# Refining a Strand-Rich Minibinder Against a DUF7344 Domain

The target was a DUF7344 domain-containing protein from Halobacteriales, and the sequence shown may be only one domain of it. The binder was a 73-residue minibinder built mostly from β-strands.

Target sequence: MESMILRSRGSRVTDGQTTDARATDSEFSGSESRGEALAGLLSDPHCRYLLAYLRENANPVSVTEAVQYVVAEVTDTTPEDAPEDVQRRVRTWFHHGQLPALDDHGVIEFDPESGTVTLVTDPEGNR

Starting binder sequence: PPDLNIRLKLSNGIFFRLADFELIEQVGDVYVYYKVIGDYRIIFILFEGKWPAAVRDKDGRIFFYPNVEPVRQ

Predicted complex (target, then binder):
């Protein structure tokens, strides 16, 4: 079963037969795409609400509290009425996707063991 | 559960077969799929009908792809 072949230094991964991944390897590993990746993160309203919460509250903030606020905003409810099932889904998504990515870009510090986040560098450029 | 007989195409044109990935977590209708390919760790997350992806390279840098196109077959 073939998956996308990713070139890394020393490309030891077996070449896939479904596409010529080599033609896109530089784009995939793309050094310039780091800026595009951050822009993609920041275009997501969940990410934008997370950062707004971190600006307004003492850090570190528990991921559970931040997710409650974010879900309230995206569902147009109060935090008290934020749907629990949506909170669990968003928390799972944050844990595996957005929070590690924001941490890697230096925007936040994410501690998955304690379930906390801290704003490090606000990408908005305004203080 | 999602249909494993799909390909997930990143916005940069690279695609993956979902069937090659391992389901490592499910919470409600959110599914987290994971695969190591060479030096890369790739996560696809089914979330609200979409397939955002995070690709981590050997240096720990993460490339986030919010717009993934699922393609049948």
């Amino acid at each position: 079963m073939e998956s996308m072949i990713l070139r890394s230094r020393g490309s030891r991964v077996t070449d896939g037969q479904t596409t010529d991944a080599r033609a896109t390897d530089s784009e995939f590993s793309g050094s310039e795409s780091r800026g595009e990746a951050l822009a993609g993160l920041l275009s997501d309203p969940h990410c934008r609400y997370l950062l707004a919460y971190l600006r307004e509250n003492a850090n570190p903030v528990s991921v559970t509290e931040a997710v409650q606020y974010v879900v309230a905003e995206v569902t147009d409810t109060t935090p008290e009425d934020a749907p629990e099932d949506v909170q669990r889904r968003v928390r799972t998504w944050f844990h595996h996707g957005q929070l590690p990515a924001l941490d890697d870009h230096g925007v936040i510090e994410f501690d998955p063991e304690s379930g906390t986040v801290t704003l490090v560098t606000d990408p908005e450029g305004n203080r | 559960p999602p249909d494993l007989n799909i390909r997930l195409k990143l916005s940069n044109g690279i695609f993956f077969r979902l069937a090659d990935f391992e389901l490592i977590e499910q919470v409600g209708d959110v599914y987290v799929y994971y695969k190591v390919i060479g030096d890369y760790r790739i996560i696809f997350i089914l979330f609200e009908g979409k397939w955002p992806a995070a690709v981590r390279d050997k240096d720990g840098r993460i490339f986030f792809y919010p717009n993934v196109e699922p393609v049948r077959q």

Every structure and every verdict on binding below came from computation; nothing was measured at the bench.

In its modelled pose, the starting design met the target in four neighboring areas. Binder residues L10, I14, F16, Y40 and V55 gathered around the target's F28. Next to them, I45, F47 and P52 lay against the target's W93. V27, D29 and V30 met a stretch of target helix containing R88, R89 and T92, where D29 formed a salt bridge with R89. Finally, the last strand ran past the target's R34, L41, G97 and D104, with I62 and F64 facing inward.

Each step below applied its mutations to the template, meaning the best-ranked design up to that point. A new design replaced the template only if it was predicted to be better.

## Step 1: I14R and F64Y

I14R in strand 2 and F64Y in strand 7 were together predicted to be helpful, and both entered the template. I14 had touched the target's M4 and F28, while R14 kept only F28. F64 had rested on L41, G97 and Q98; Y64 stayed on L41 and G97, reached A101 and gained a hydrogen bond to W93. The pose also shifted. A likely contributor is that tyrosine keeps the aromatic ring while adding a polar hydroxyl, but the two mutations were not tested apart.

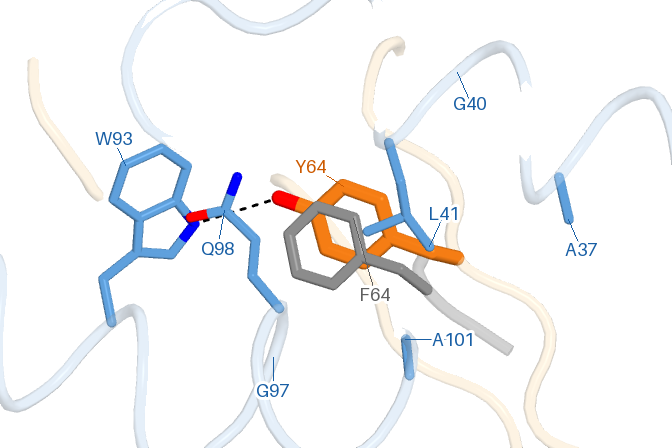
Close-up of F64Y, with the old side chain in gray, the new one in orange and target residues including L41, W93, G97 and A101 in blue. In every panel, a dashed line is a polar contact in that particular model; a bond that most other predictions lack is treated as absent in the text.

## Step 2: R14T and A54I

Taken together, R14T in strand 2 and A54I in strand 6 were predicted to be harmless, with no real gain, so the template did not change. T14 had no lasting contact with the target, whereas R14 had touched F28. I54 settled against G97, where A54 had only grazed H96. Meanwhile, the binder's Y64 lost its hydrogen bond to W93 and its contact with G97. The larger nonpolar side chain at 54 may have offset those losses.

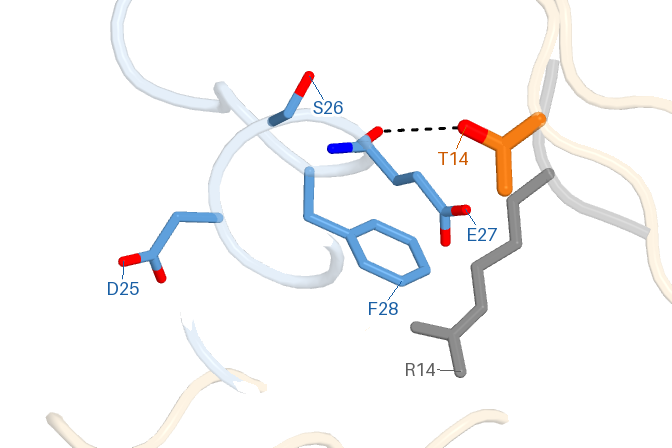
Close-up of R14T, with the target's D25, S26, E27 and F28.

## Step 3: K58F and R61Y

K58F, in a loop, and R61Y, in strand 7, were predicted to be very harmful as a pair, and the template stayed as it was. K58 had touched the target's T14, but F58 found no stable partner. R61 had sat near the target's R34, two positive charges close together; Y61 removed that clash and lay against R34. The pose shifted, and the binder's R14 gained contact with E27. One possible cost is the exchange of a charged, water-friendly lysine for a greasy phenylalanine with nothing to cover it.

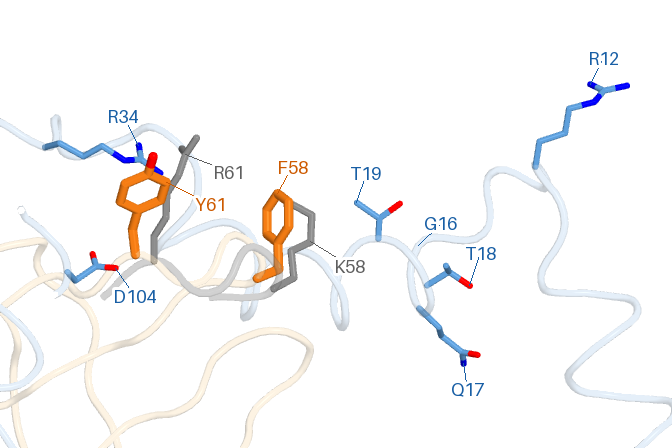
Close-up of K58F and R61Y, with target residues including G16, T18, R34 and D104.

## Step 4: E25Y and V27T

Two neighbors in strand 3 changed here, E25Y and V27T, and the combination was predicted to be very harmful. The template was kept. In it, E25 made a hydrogen bond to the target's H96, and V27 covered R88 and T92. The variant could not be placed on the target with any confidence, so its new contacts cannot be read. Threonine is more polar than valine and tyrosine is much bulkier than glutamate, so either change may have disturbed this strand.

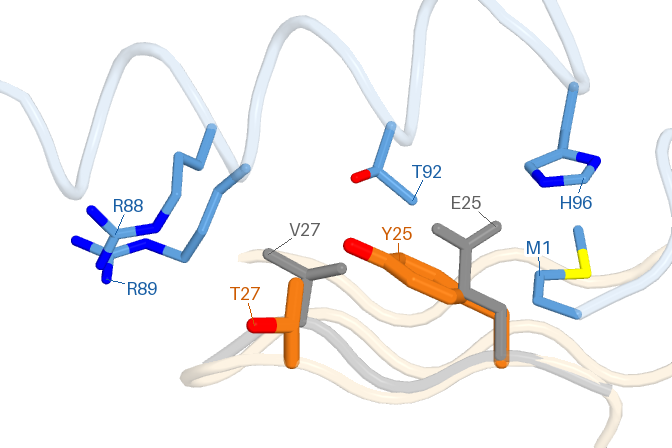
Close-up of E25Y and V27T, with the variant laid onto the earlier design's pose and the target's R88, R89, T92 and H96 shown.

## Step 5: L10Q, V30L and I45V

This step combined L10Q in strand 1, V30L in strand 4 and I45V in strand 5. The prediction was again very harmful, and none of the three was kept. L10 had rested on the target's F28, but Q10 turned to E27 instead. L30 held the same neighbors as V30, namely R89 and T92. V45 still met W93 but lost H96. The pose shifted; the binder's N12 lost a hydrogen bond to the backbone of E27, and Y64 left G97 while gaining a hydrogen bond to D44. Polar glutamine is probably a poorer match than leucine for the aromatic F28, though the blame cannot be assigned to one mutation.

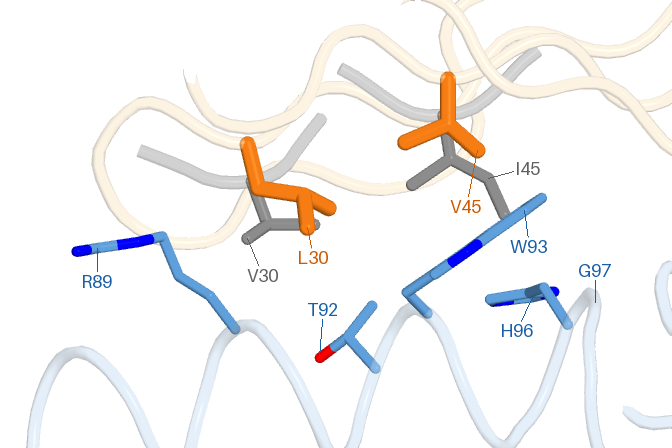
Close-up of V30L and I45V, with the target's R89, T92, W93, H96 and G97.

## Step 6: Y34R and R61K

Y34R in strand 4 and R61K in strand 7 were predicted to be helpful together, and both joined the template. Neither version of binder residue 34 had a stable contact with the target. At position 61, lysine kept the positive charge near the target's R34 and only brushed R34 and D104. Elsewhere the pose shifted: S11 gained a hydrogen bond to E32 and I42 reached F28, while F63 moved off F28. These contacts do not clearly explain the gain.

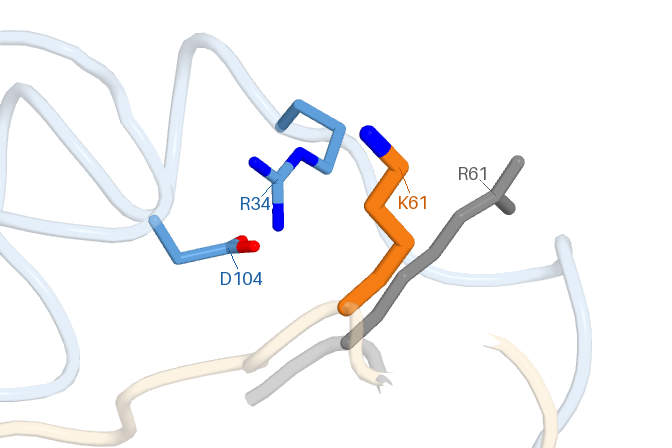
Close-up of R61K, with the target's R34 and D104.

## Step 7: L10F and S11V

With L10F in strand 1 and S11V in the adjoining loop, the outcome was predicted to be harmless but no better, so the template stood. F10 remained on the target's F28, just as L10 had. S11 gave up its hydrogen bond to E32, and V11 instead lay against G30. The pose shifted as well. Phenylalanine is larger than leucine but still nonpolar, which probably explains why it could keep the same partner.

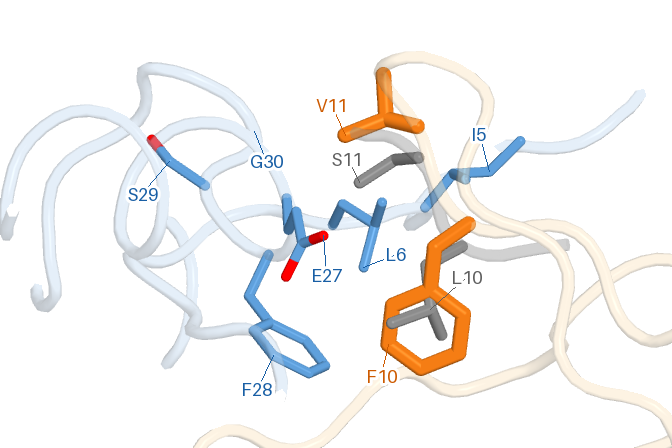
Close-up of L10F and S11V, with the old binder laid onto the new pose and target residues including E27, F28 and G30.

## Step 8: R14E and R17Q

R14E and R17Q, both in strand 2, were predicted to be harmless overall, and the template was unchanged. By this point R14 touched the target's A23 and formed a salt bridge with E27. E14 stayed on A23 but, now negative like E27, could not form that bridge. Position 17 had no lasting contact before or after. S11 also lost its hydrogen bond to E32, and I42 left F28. The salt bridge therefore seems to have added little to the predicted binding.

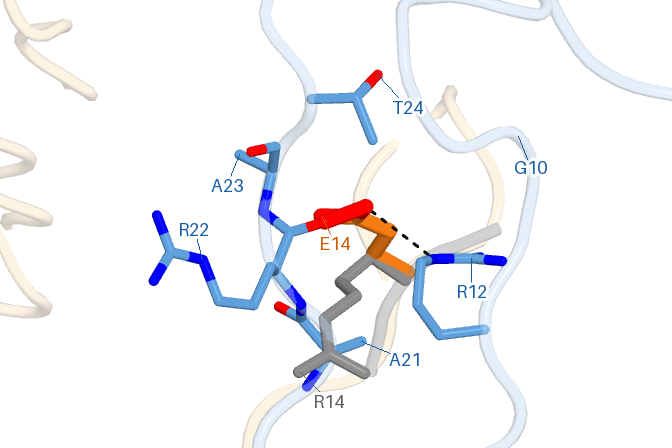
Close-up of R14E, with the old binder laid onto the new pose and target residues including A21, R22, A23 and T24.

## Step 9: I24V and E48D

I24V in strand 3 and E48D in a loop were conservative changes, yet together they were predicted to be harmful. The template was retained. I24 had only skimmed the target's H96, and V24 had no stable contact; position 48 had none in either version. The hydrogen bond from S11 to E32 disappeared, but it had also disappeared in Steps 7 and 8 without a predicted penalty. The contacts leave this result unexplained.

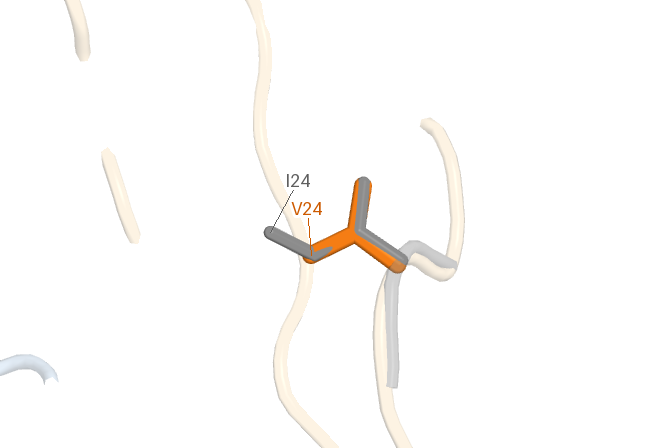
Close-up of I24V, with the old binder laid onto the new pose and no target residue close enough to be drawn.

## Step 10: R14S and V55I

Changing R14S in strand 2 and V55I in strand 6 was predicted to be harmless, leaving the template in place. S14 lost both A23 and the salt bridge to E27, and merely grazed T24. I55 stayed on the target's F28, as V55 had. Binder residue F63 gained F28 and G30, while I42 lost F28. Isoleucine is only slightly larger than valine and equally nonpolar, which fits its unchanged place beside F28.

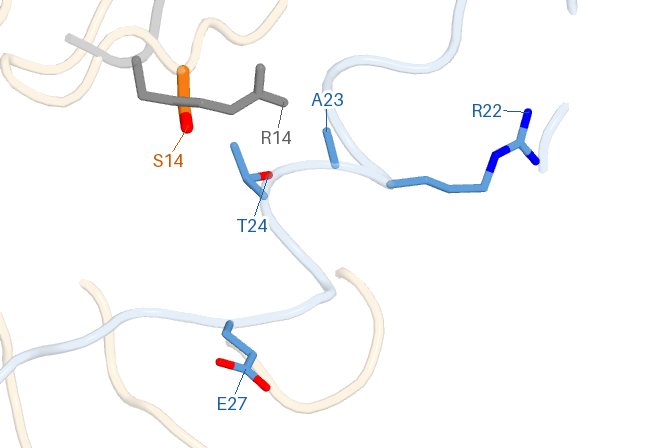
Close-up of R14S, with the target's R22, A23, T24 and E27.

## Step 11: L10E, I62M and P66R

L10E in strand 1, I62M in strand 7 and P66R in a loop were predicted to be very harmful in combination, and the template was not altered. E10 scarcely reached the target's F28, which L10 had covered. M62 stayed on P100 and A101 and kept its backbone hydrogen bond to D104, but lost the one to R34. R66 remained on G40 and added a hydrogen bond to S43. The pose shifted, and Y40 gained contact with T24 and a hydrogen bond to D25, while S11 lost E32 and Y64 lost A101. A charged glutamate is a poor partner for a phenylalanine, a plausible but unisolated cause.

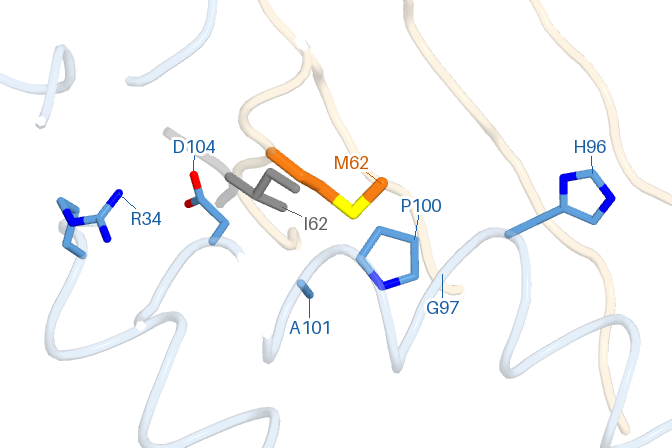
Close-up of I62M, with target residues including R34, P100, A101 and D104.

## Step 12: E25N and I37V

E25N in strand 3 and I37V in strand 4 were predicted to be harmless, and the template carried on unchanged. N25 preserved the hydrogen bond to the target's H96 but lost contact with T92. I37 had touched A23, and the shorter V37 did not. F16 and I42 also moved away from F28. Asparagine, though uncharged, is still polar, which may be enough at position 25.

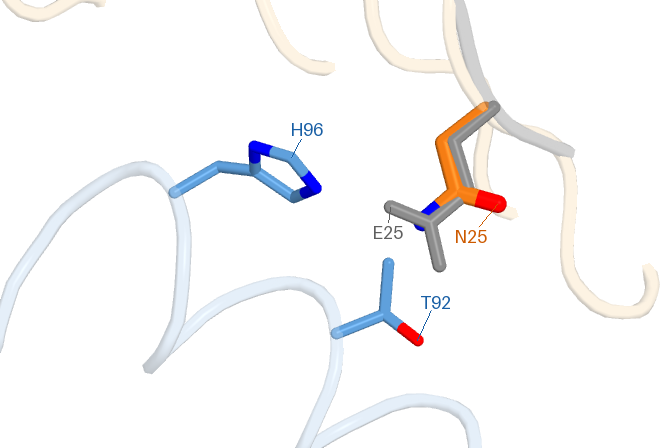
Close-up of E25N, with the old binder laid onto the new pose and the target's T92 and H96 shown.

## Step 13: D20P and V27Y

For D20P, in a loop, and V27Y, in strand 3, the pair was predicted to be very harmful, so the template remained. Residue 20 had no stable contact in either form. V27 had covered the target's R88, R89 and T92; Y27 stayed on the two arginines, lost T92, and both touched and hydrogen-bonded D85. The pose shifted, and F16 lost F28. Tyrosine is much larger than valine and may not fit here, despite its added hydrogen bond.

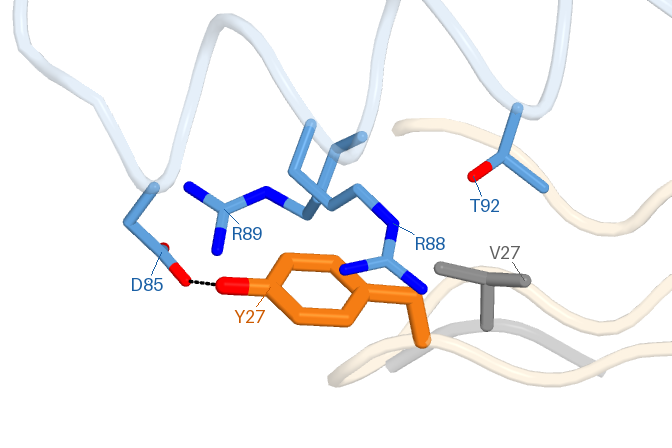
Close-up of V27Y, with the target's D85, R88, R89 and T92.

## Step 14: P52H and K61Y

P52H in strand 6 and K61Y in strand 7 were predicted to be harmless together, with no change to the template. H52 lay on the target's W93 as P52 had. Y61 met R34 more fully than K61, but I62 lost its backbone hydrogen bond to R34 and S11 lost its own to E32. Tyrosine at 61 had also appeared in the very harmful pair of Step 3. Its tolerance here shifts suspicion there toward K58F, although the template had changed in between.

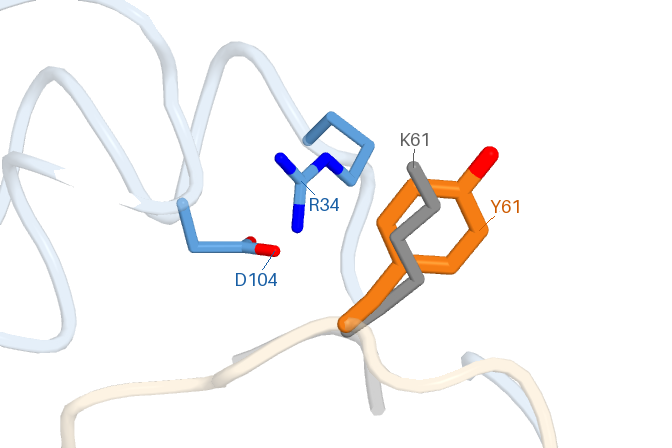
Close-up of K61Y, with the target's R34 and D104.

## Step 15: P52Y, A54V and Y65F

P52Y and A54V in strand 6, with Y65F in strand 7, were predicted to be helpful as a set, and all three entered the template. Y52 stayed on the target's W93. V54 lay against G97, where A54 had only skimmed H96. Y65 had touched and hydrogen-bonded E32, while F65 turned to F28. F47 gained H46 and F63 gained F28, though S11 lost E32, I42 lost F28 and I62 lost its backbone hydrogen bond to R34. More nonpolar and aromatic contact may have outweighed the lost polar ones, but the three effects were not separated.

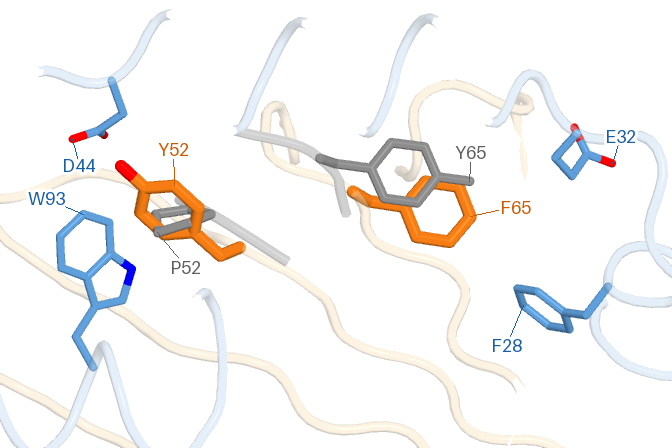
Close-up of P52Y and Y65F, with the target's F28, E32, D44 and W93.

## Step 16: I45A and F47Y

I45A and F47Y, both in strand 5, were predicted to be very harmful together, and the template was kept. I45 had covered the target's W93 and H96, but A45 barely met W93. Y47 held V90 and W93, added R89 and gained a hydrogen bond to H46. The pose shifted. Alanine is much smaller than isoleucine and probably left W93 poorly covered, which the new hydrogen bond did not make up for.

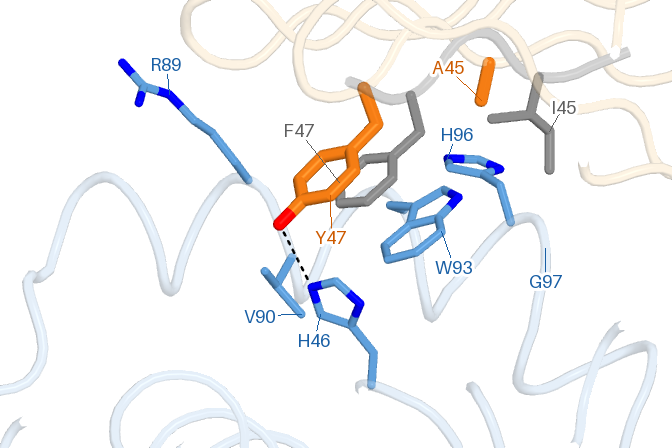
Close-up of I45A and F47Y, with target residues including H46, V90, W93 and H96.

## The final design

The best design overall was the template from Step 15. It carried I14R, Y34R, P52Y, A54V, R61K, F64Y and Y65F, and was predicted to bind far better than the starting design.

Final binder sequence: PPDLNIRLKLSNGRFFRLADFELIEQVGDVYVYRKVIGDYRIIFILFEGKWYAVVRDKDGKIFYFPNVEPVRQ

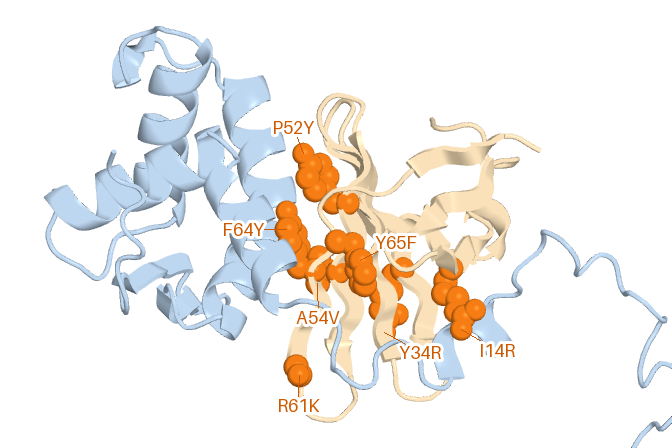
The whole final complex, with the target in pale blue, the binder in pale orange and the side chains that differ from the start as orange spheres.

## What this target wants from a binder

The predictions favor a nonpolar surface around the target's F28. Position 10 should be leucine or phenylalanine; glutamine and glutamate appeared only in very harmful combinations. Valine or isoleucine suits position 55, and phenylalanine at 65 belonged to a helpful set.

Around W93, position 45 seems to need a bulky nonpolar side chain. Alanine there is best avoided, and even valine came in a harmful group. Position 52 accepted proline, histidine and tyrosine, with tyrosine part of a helpful set. Valine at 54 adds contact with G97.

Beside R88, R89 and T92, valine at 27 is the safest choice, since threonine and tyrosine both came in very harmful pairs. Position 25 appears to want a polar residue that can hydrogen-bond H96, such as glutamate or asparagine. At 64, tyrosine is favored, though its hydrogen bond to W93 was not essential.

Position 14 is forgiving: arginine, threonine, glutamate and serine ranked about equally. Position 61 tolerated lysine or tyrosine, even though lysine sits near the like-charged R34. K58F is best avoided, and the penalty for I24V with E48D remains a caution without an explanation.